# A minibinder along the strand edge of a Uma2 family endonuclease

The starting design was a 70-residue minibinder that laid its second strand alongside a strand of its target, a Uma2 family endonuclease from Cyanobacteriota. All structures and binding outcomes described here were predicted in silico, and none was measured.

Target sequence: MSWADYQQLAASRGDRSTPRFKYADGYLSLKMPTFEHGQLDAIVADLLVAILNQQLRDYVRTTPVTLQIPEQAGIEPDHCFWLNDWAAVSGKSRIDLATDPPPDIAVEVDVTNFTNIGDYERFKVPEIWLIRGDGLTIFGLTFGGYAQTESSQFFPDIAIPKLYQQVMAAVAEGASPPRAIRSIL

Starting binder sequence: MSNDPHVMRTVIVYLKDGARIEFVVIGGNVDYSESPEGYIVVRMYDPNGELVFAFPIPVANVESVERREQ

Structure prediction before any mutation:
């Protein structure tokens, strides 16, 4: 399948956020996210926003988001955050990596253990945050590809995976996600 | 069975040019049929059985089609 065929298929989706598309090397994948998928994405995003606001940091975030390398590849992470270059993407409806900076963090919820984070390498996203249930794993881009890391380069003094696990434990005990986040931060 | 939110259903269309198209649904359904007009039409359904997406592929371009559940 060509780039043009992929673009035509994406256009037939119209304004809907689903299915989610992934295209590279003539391979196209279309995925329908679940309700659980959306809930976990929202919790992670709310946690990260709460941290960023407490730190008085500027950012742009978006969900859903399409990242494209024109004529080559496209991918649609669950959430993206621009911390360093937020002003360059503010107000945009589509991210073209020929002219726009990649997000610093892409969040990917993986309810089936099917996600291949290597698909993000060509997009040069510094960190992939992979969510599996009550677990959050941070992958940092290195020369050799993505490697798991215990902390984010963007939050060096915060144990993000531990905070997420604590939030999810509180939610499992009956707290609302906002109350869980407030109680742990 | 059809309501299990963790069952992953996949249709893979292998194209004669060596490319492929993968359609993945979790908790819903995905299937395909051949239309009278000479297309393989892949259809993606949500958990309520509502059609969410349909994609026609010319039969002339198709090498094979595979369906999986996991």
């Amino acid at each position: 399948m060509s780039w043009a065929d992929y673009q035509q298929l994406a256009a037939s989706r119209g304004d809907r956020s689903t299915p989610r598309f992934k295209y590279a090397d003539g391979y196209l994948s279309l995925k329908m996210p679940t309700f659980e998928h959306g809930q976990l994405d929202a919790i992670v995003a709310d946690l990260l926003v709460a941290i960023l606001n407490q730190q008085l940091r500027d950012y742009v975030r978006t969900t859903p988001v399409t990242l494209q390398i024109p004529e080559q590849a496209g991918i649609e992470p669950d959430h993206c955050f621009w911390l360093n270059d937020w002003a360059a993407v503010s107000g945009k409806s589509r991210i073209d990596l020929a002219t726009d900076p990649p997000p610093d963090i892409a969040v990917e919820v993986d309810v089936t253990n099917f996600t291949n984070i290597g698909d993000y390498e060509r997009f040069k996203v510094p960190e992939i945050w992979l969510i599996r249930g009550d677990g959050l794993t941070i992958f940092g881009l290195t020369f050799g590809g993505y490697a798991q890391t215990e902390s984010s380069q963007f939050f060096p003094d915060i144990a993000i995976p531990k905070l997420y696990q604590q939030v999810m434990a509180a939610v499992a005990e009956g707290a609302s996600p906002p109350r869980a986040i407030r109680s742990i931060l | 069975m059809s309501n299990d939110p963790h069952v992953m259903r996949t249709v893979i269309v292998y194209l004669k040019d060596g490319a492929r198209i993968e359609f993945v649904v979790i908790g819903g359904n995905v299937d395909y049929s051949e239309s009278p007009e000479g297309y393989i039409v892949v259809r993606m359904y949500d958990p309520n059985g509502e059609l969410v997406f349909a994609f026609p592929i010319p039969v002339a371009n198709v090498e094979s089609v595979e369906r999986r559940e996991q």

Backbone hydrogen bonds joined binder Arg20, Glu22 and Val24 to target Leu28, Leu30 and Met32. Beside this pairing, binder Met44, Phe53 and Phe55 covered a largely hydrophobic patch that included target Leu9, Pro19 and Leu30. At one end of the site, binder Ala19 and Ile21 met target Gly26 and Met1, respectively. At the other, binder Ile26 and Met8 reached the target loop carrying Thr112 and Phe114.

## The paired strand

Trial 1 combined L15F+E22V, and predicted affinity was lower than for the start. Binder Leu15 had only grazed target Met1, whereas Glu22 had hydrogen-bonded to target Tyr27 and rested against Ser29. Valine cannot form that side-chain bond, but the variant could not be placed reliably on the target, and neither mutation can be blamed alone.

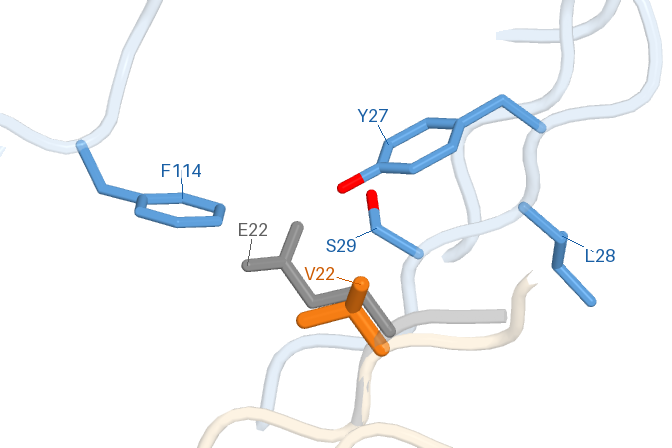
E22V with target Tyr27, Leu28, Ser29 and Phe114, showing the old side chain in gray, the new one in orange and target residues in blue. Throughout, dashed lines are the polar contacts of just the one model drawn; the text goes by what most predictions agree on, which may be fewer bonds.

In trial 2, V25W was predicted to be deleterious. Binder Val25 had sat against target Met32. An indole may be too bulky there, though the model gave no dependable arrangement in which to check. The start remained the running best.

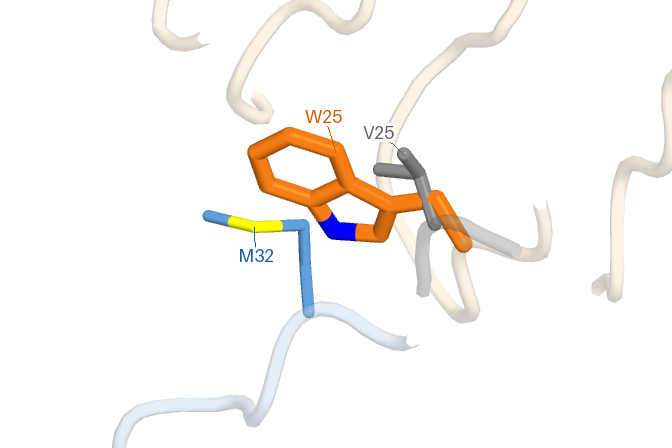
V25W beside target Met32.

## The hydrophobic patch and the target's N-terminus

With A19T+F53M in trial 3, the modelled interaction got stronger, and this became the running best. Binder Thr19 kept alanine's contact with target Gly26, while also touching Met1 and hydrogen-bonding to its backbone. Binder Asp17 gained a bond to that backbone too. Binder Met53 stayed on target Arg13 and Pro19 but exchanged Leu9 and Leu30 for Ser12 and Arg16. This trial alone could not separate the two mutations.

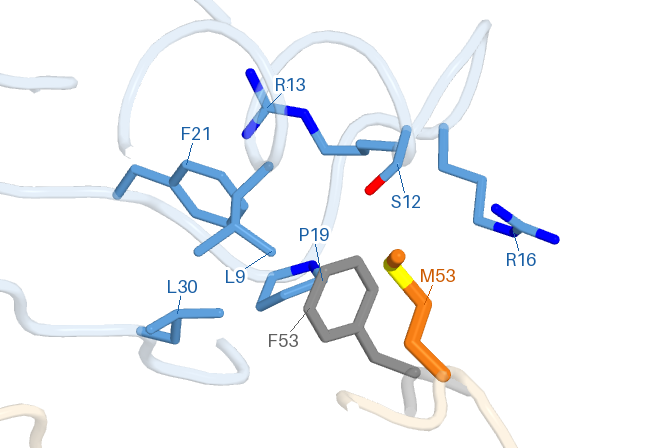
F53M among target Leu9, Ser12, Arg13, Arg16, Pro19 and Leu30.

Trial 4 made the reversion M53F, and the predicted effect was positive. The ring left target Ser12, Arg13 and Arg16 and recovered Leu9 and Leu30, plausibly better partners for a nonpolar side chain. This new running best differed from the start only by A19T, so the threonine accounted for the previous gain, probably by bringing a hydroxyl within reach of the target's N-terminal backbone.

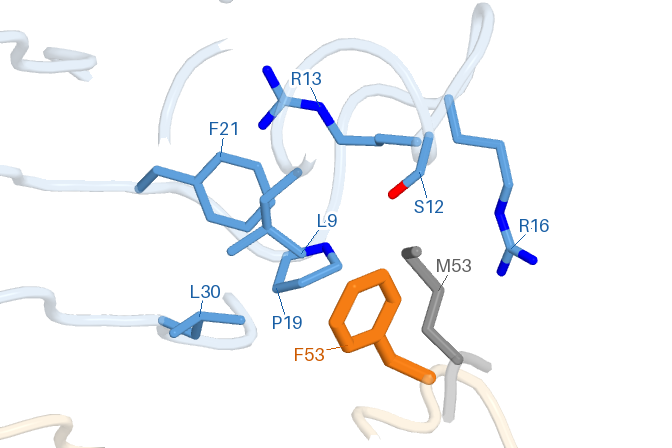
M53F among target Leu9, Ser12, Arg13, Arg16, Pro19 and Leu30.

After M44Y in trial 5, predicted affinity was far lower. Binder Met44 had lain against target Pro19 and Leu30. Tyrosine touched Pro19 and Met32 and hydrogen-bonded to the Leu30 backbone, but no longer packed against that residue. A flexible methionine may fit beside the paired strands where a rigid ring does not, even one that adds a hydrogen bond.

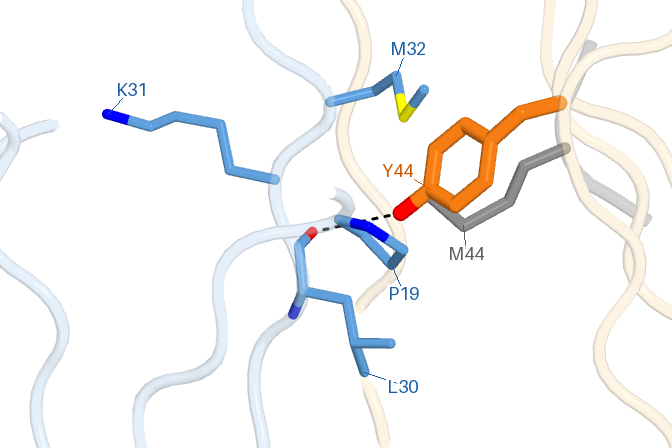
M44Y with target Pro19, Leu30, Lys31 and Met32.

## Along the second strand and its ends

I26L, in trial 6, was predicted to be neutral and was not kept. Leucine preserved the contacts with target Thr34 and Thr112 and also reached Val111. Either aliphatic shape seemed to suit these loops.

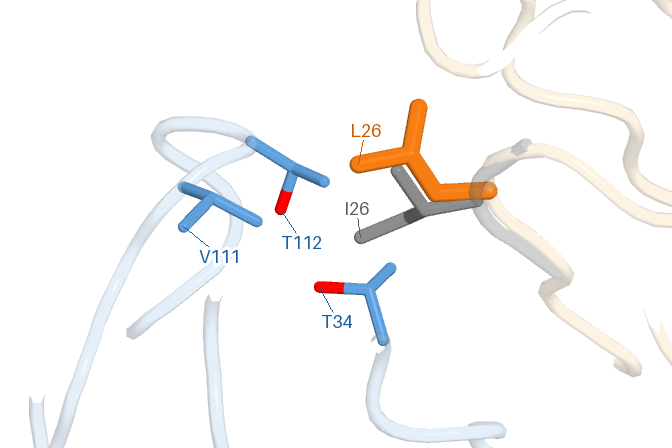
I26L near target Thr34, Val111 and Thr112.

Trial 7 introduced V24Q, which weakened the modelled interaction. The backbone bonds to target Leu30 and Met32 survived, but valine's packing against Lys31 was gone. Valine is β-branched and favors an extended strand, so glutamine may have cost both local fit and conformational preference.

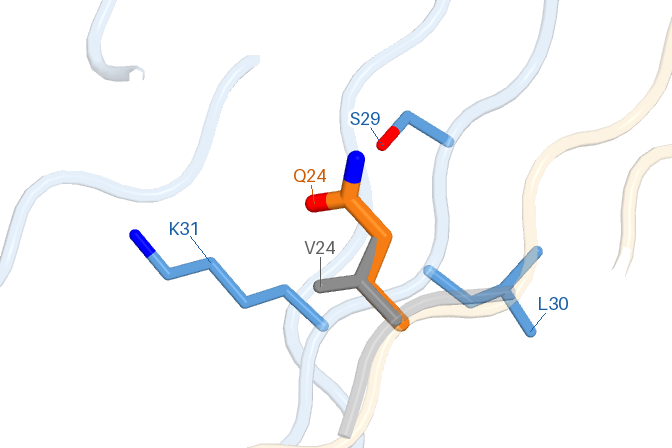
V24Q opposite target Ser29, Leu30 and Lys31.

In trial 8, R20Q left predicted affinity about the same. Like arginine, glutamine lay on target Tyr27 and paired with Leu28. The backbone bond to target Gly26 disappeared, as did binder Thr19's packing on target Met1 and binder Glu22's contacts with target Tyr27. New hydrogen bonds from binder Gly18 and Thr19 may have compensated. Arg20 stayed in the running best.

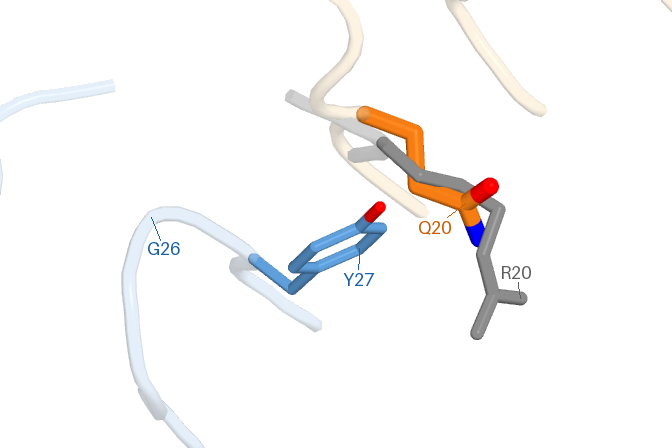
R20Q beside target Gly26 and Tyr27.

The D17F+V24L variant of trial 9 was expected to be a much weaker binder. Binder Asp17 had hydrogen-bonded to the backbone of target Met1, while phenylalanine found no lasting partner. Binder Leu24 retained valine's backbone pairing and its contact with target Lys31. The lost aspartate bond is a tempting explanation, but leucine also removed β-branching, and neither mutation was tried alone.

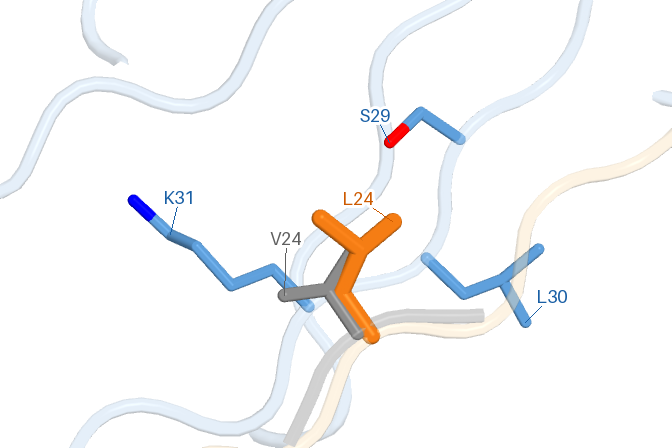
V24L opposite target Ser29, Leu30 and Lys31.

For G18Y in trial 10, the predicted effect was negative. Binder Gly18 had scarcely reached target Gly26, and tyrosine merely brushed Tyr27, so direct contacts explain little. Glycine may allow a backbone conformation that matters where the binder's loop enters its second strand.

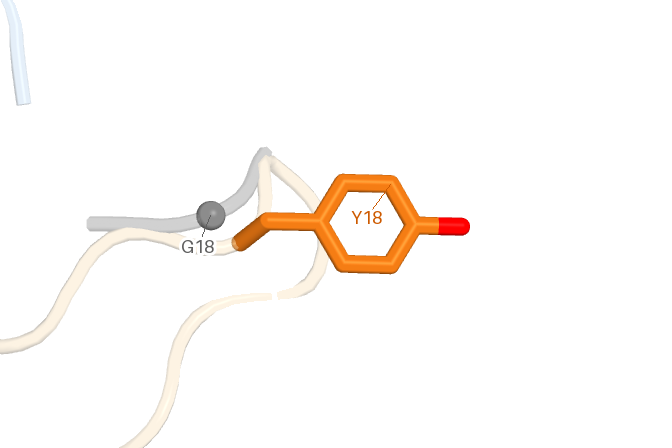
G18Y on the binder, with no target residue near enough to be drawn.

## Around target Leu30 and out to the rim

Trial 11 made F53Y, with essentially no change in predicted affinity. Tyrosine held target Pro19 and Leu30 but lost Leu9, and binder Met44 and Phe55 also shed some packing. The site apparently tolerated a hydroxyl on the aromatic ring. Phe53 was retained.

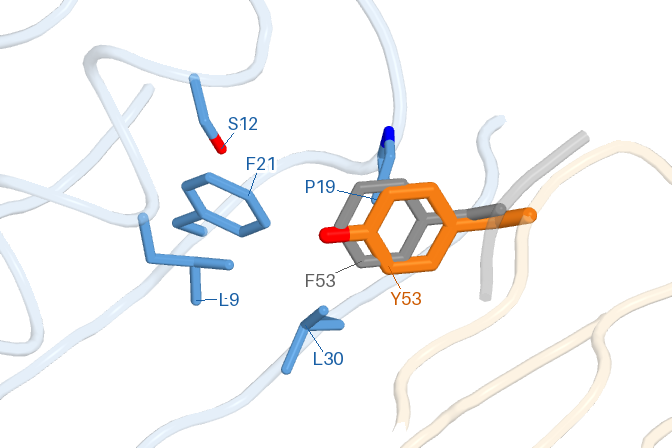
F53Y among target Leu9, Ser12, Pro19, Phe21 and Leu30.

With F23A in trial 12, the modelled interaction got much stronger, and the mutation joined A19T in the running best. Binder Phe23 had pressed against target Leu30, which alanine hardly reached. Instead, binder Phe55 gave up target Met1 for Leu30, and binder Phe53 gained target Arg13. The large ring at position 23 had probably crowded the interface, and removing it may have let the fifth strand's aromatics settle onto the patch. A side chain can touch the target and still be in the way.

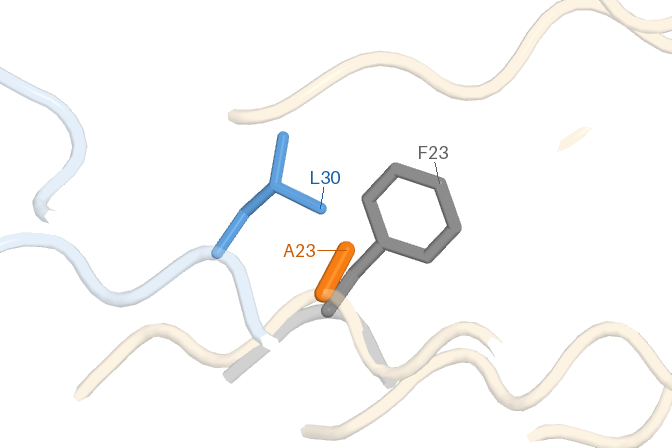
F23A beside target Leu30.

M8V was predicted to be neutral in trial 13 and was not carried forward. Valine touched target Thr112 and Phe114 just as methionine had, suggesting that this edge did not need a long side chain.

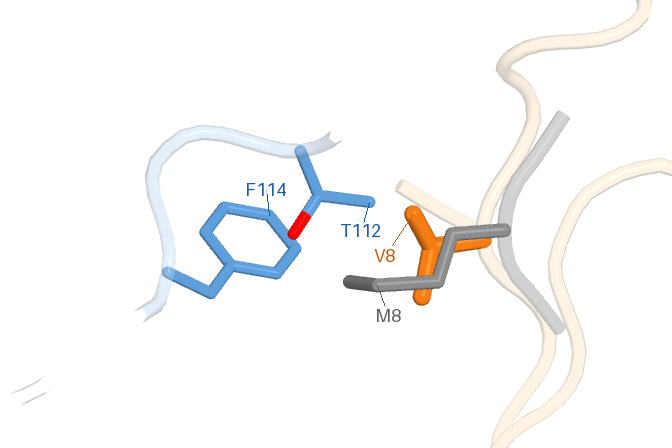
M8V near target Thr112 and Phe114.

Trial 14 tested R20S, and the modelled interaction held steady. Serine kept the backbone pairing with target Leu28 but lost the Gly26 bond and the packing on Tyr27. Binder Gly18 and Thr19 formed new hydrogen bonds, much as they had with glutamine. Arginine stayed, although its contact with target Tyr27 looked dispensable.

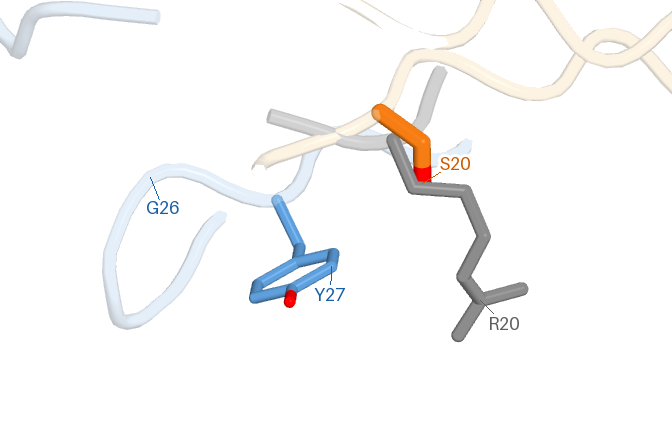
R20S beside target Gly26 and Tyr27.

In trial 15, F53L was predicted to be deleterious. In the running best, binder Phe53 spanned target Leu9, Arg13, Pro19, Phe21 and Leu30, whereas leucine reached only Pro19 and Phe21. Since methionine had also fallen short and tyrosine had been tolerated, this pocket seemed to prefer a broad aromatic ring over hydrophobicity alone.

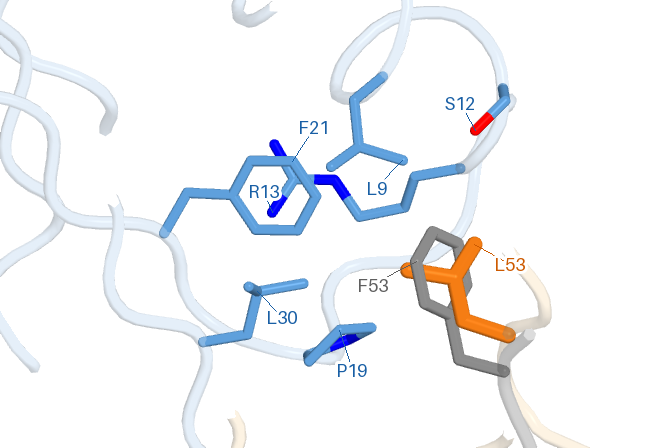
F53L among target Leu9, Arg13, Pro19, Phe21 and Leu30.

R20M followed in trial 16 and had no appreciable predicted effect. Methionine preserved the packing on target Tyr27 and the backbone pairing with Leu28, though not with Gly26. Arginine's positive charge thus appeared unnecessary, and the running best was unchanged.

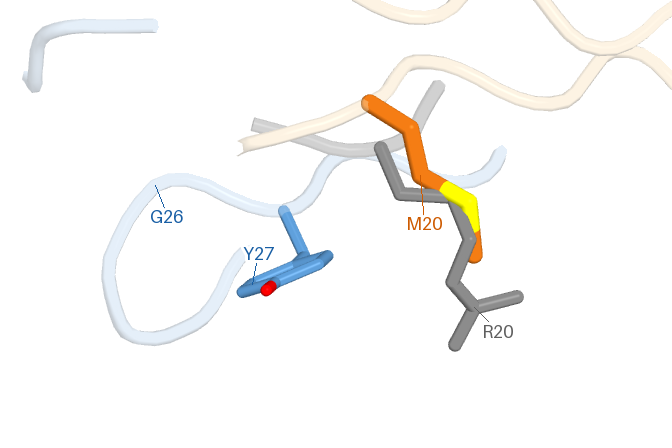
R20M beside target Gly26 and Tyr27.

Trial 17 paired V52I+F55M, giving a variant expected to bind about as well as the running best. Binder Ile52 took over valine's contact with target Met32, and binder Met55 covered target Leu9 and Leu30 as phenylalanine had. In this combination, at least, position 55 did not need a ring. Neither mutation was kept.

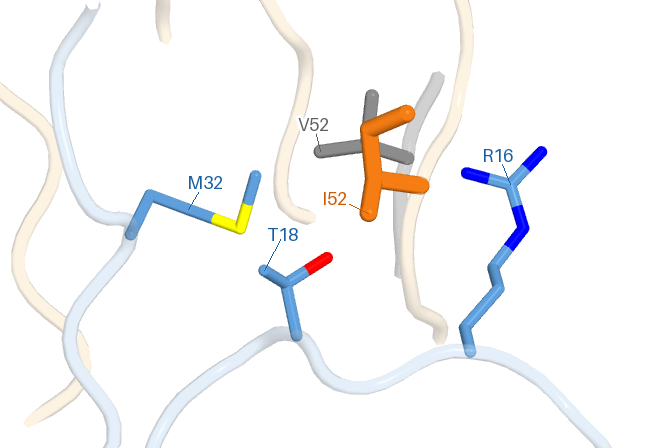
V52I near target Arg16, Thr18 and Met32.

In trial 18, R20T was predicted to be neutral. Threonine still touched target Tyr27 and paired with Leu28. As with the other replacements here, the backbone bond to target Gly26 gave way to one from binder Thr19, and binder Glu22 let go of target Tyr27. This end of the strand seemed to have alternative arrangements of similar merit.

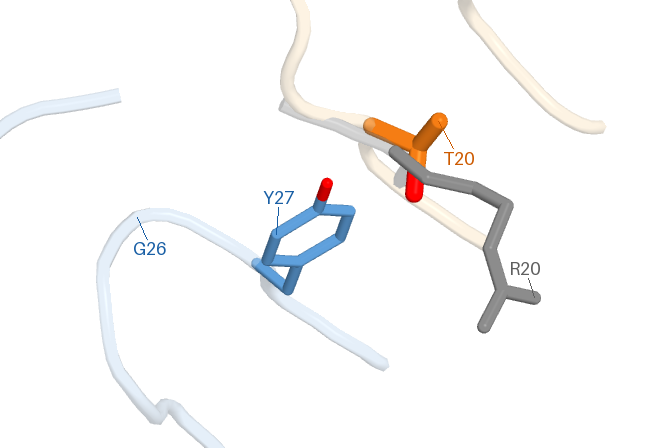
R20T beside target Gly26 and Tyr27.

## The interface as a whole

The best design overall was A19T+F23A, from trial 12. Its predicted affinity was far higher than that of the start, and its interface was modelled with confidence.

Final binder sequence: MSNDPHVMRTVIVYLKDGTRIEAVVIGGNVDYSESPEGYIVVRMYDPNGELVFAFPIPVANVESVERREQ

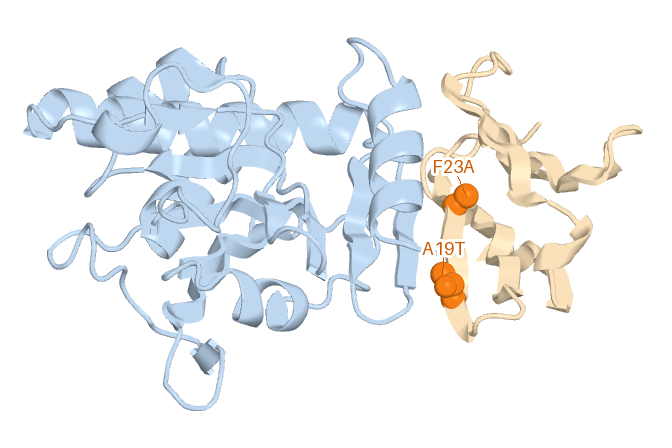
The whole final complex, with the target in pale blue, the binder in pale orange and the side chains of binder Thr19 and Ala23 as orange spheres.

The predictions favored a binder that pairs the backbone of positions 20, 22 and 24 with the target from Gly26 to Met32. The side chain mattered little at binder position 20, while valine was preferred to glutamine at 24 and to tryptophan at 25. Near the target's N-terminus, they favored a small hydrogen-bonding threonine at binder position 19 and glycine over tyrosine at 18. Keeping binder Asp17 and Glu22 looks prudent, although each was changed only alongside another mutation, and the bond from Glu22 to target Tyr27 vanished in several neutral variants.

Over target Leu9, Pro19 and Leu30, the predictions favored an aromatic ring at binder position 53, a flexible methionine at 44 and hydrophobic side chains at 52 and 55, with a small residue at 23 that probably leaves them room. Binder positions 8 and 26 accepted the nonpolar alternatives tried. The choices to avoid, on these predictions, were phenylalanine at 23, tyrosine at 44, leucine or methionine at 53, and the D17F+V24L combination.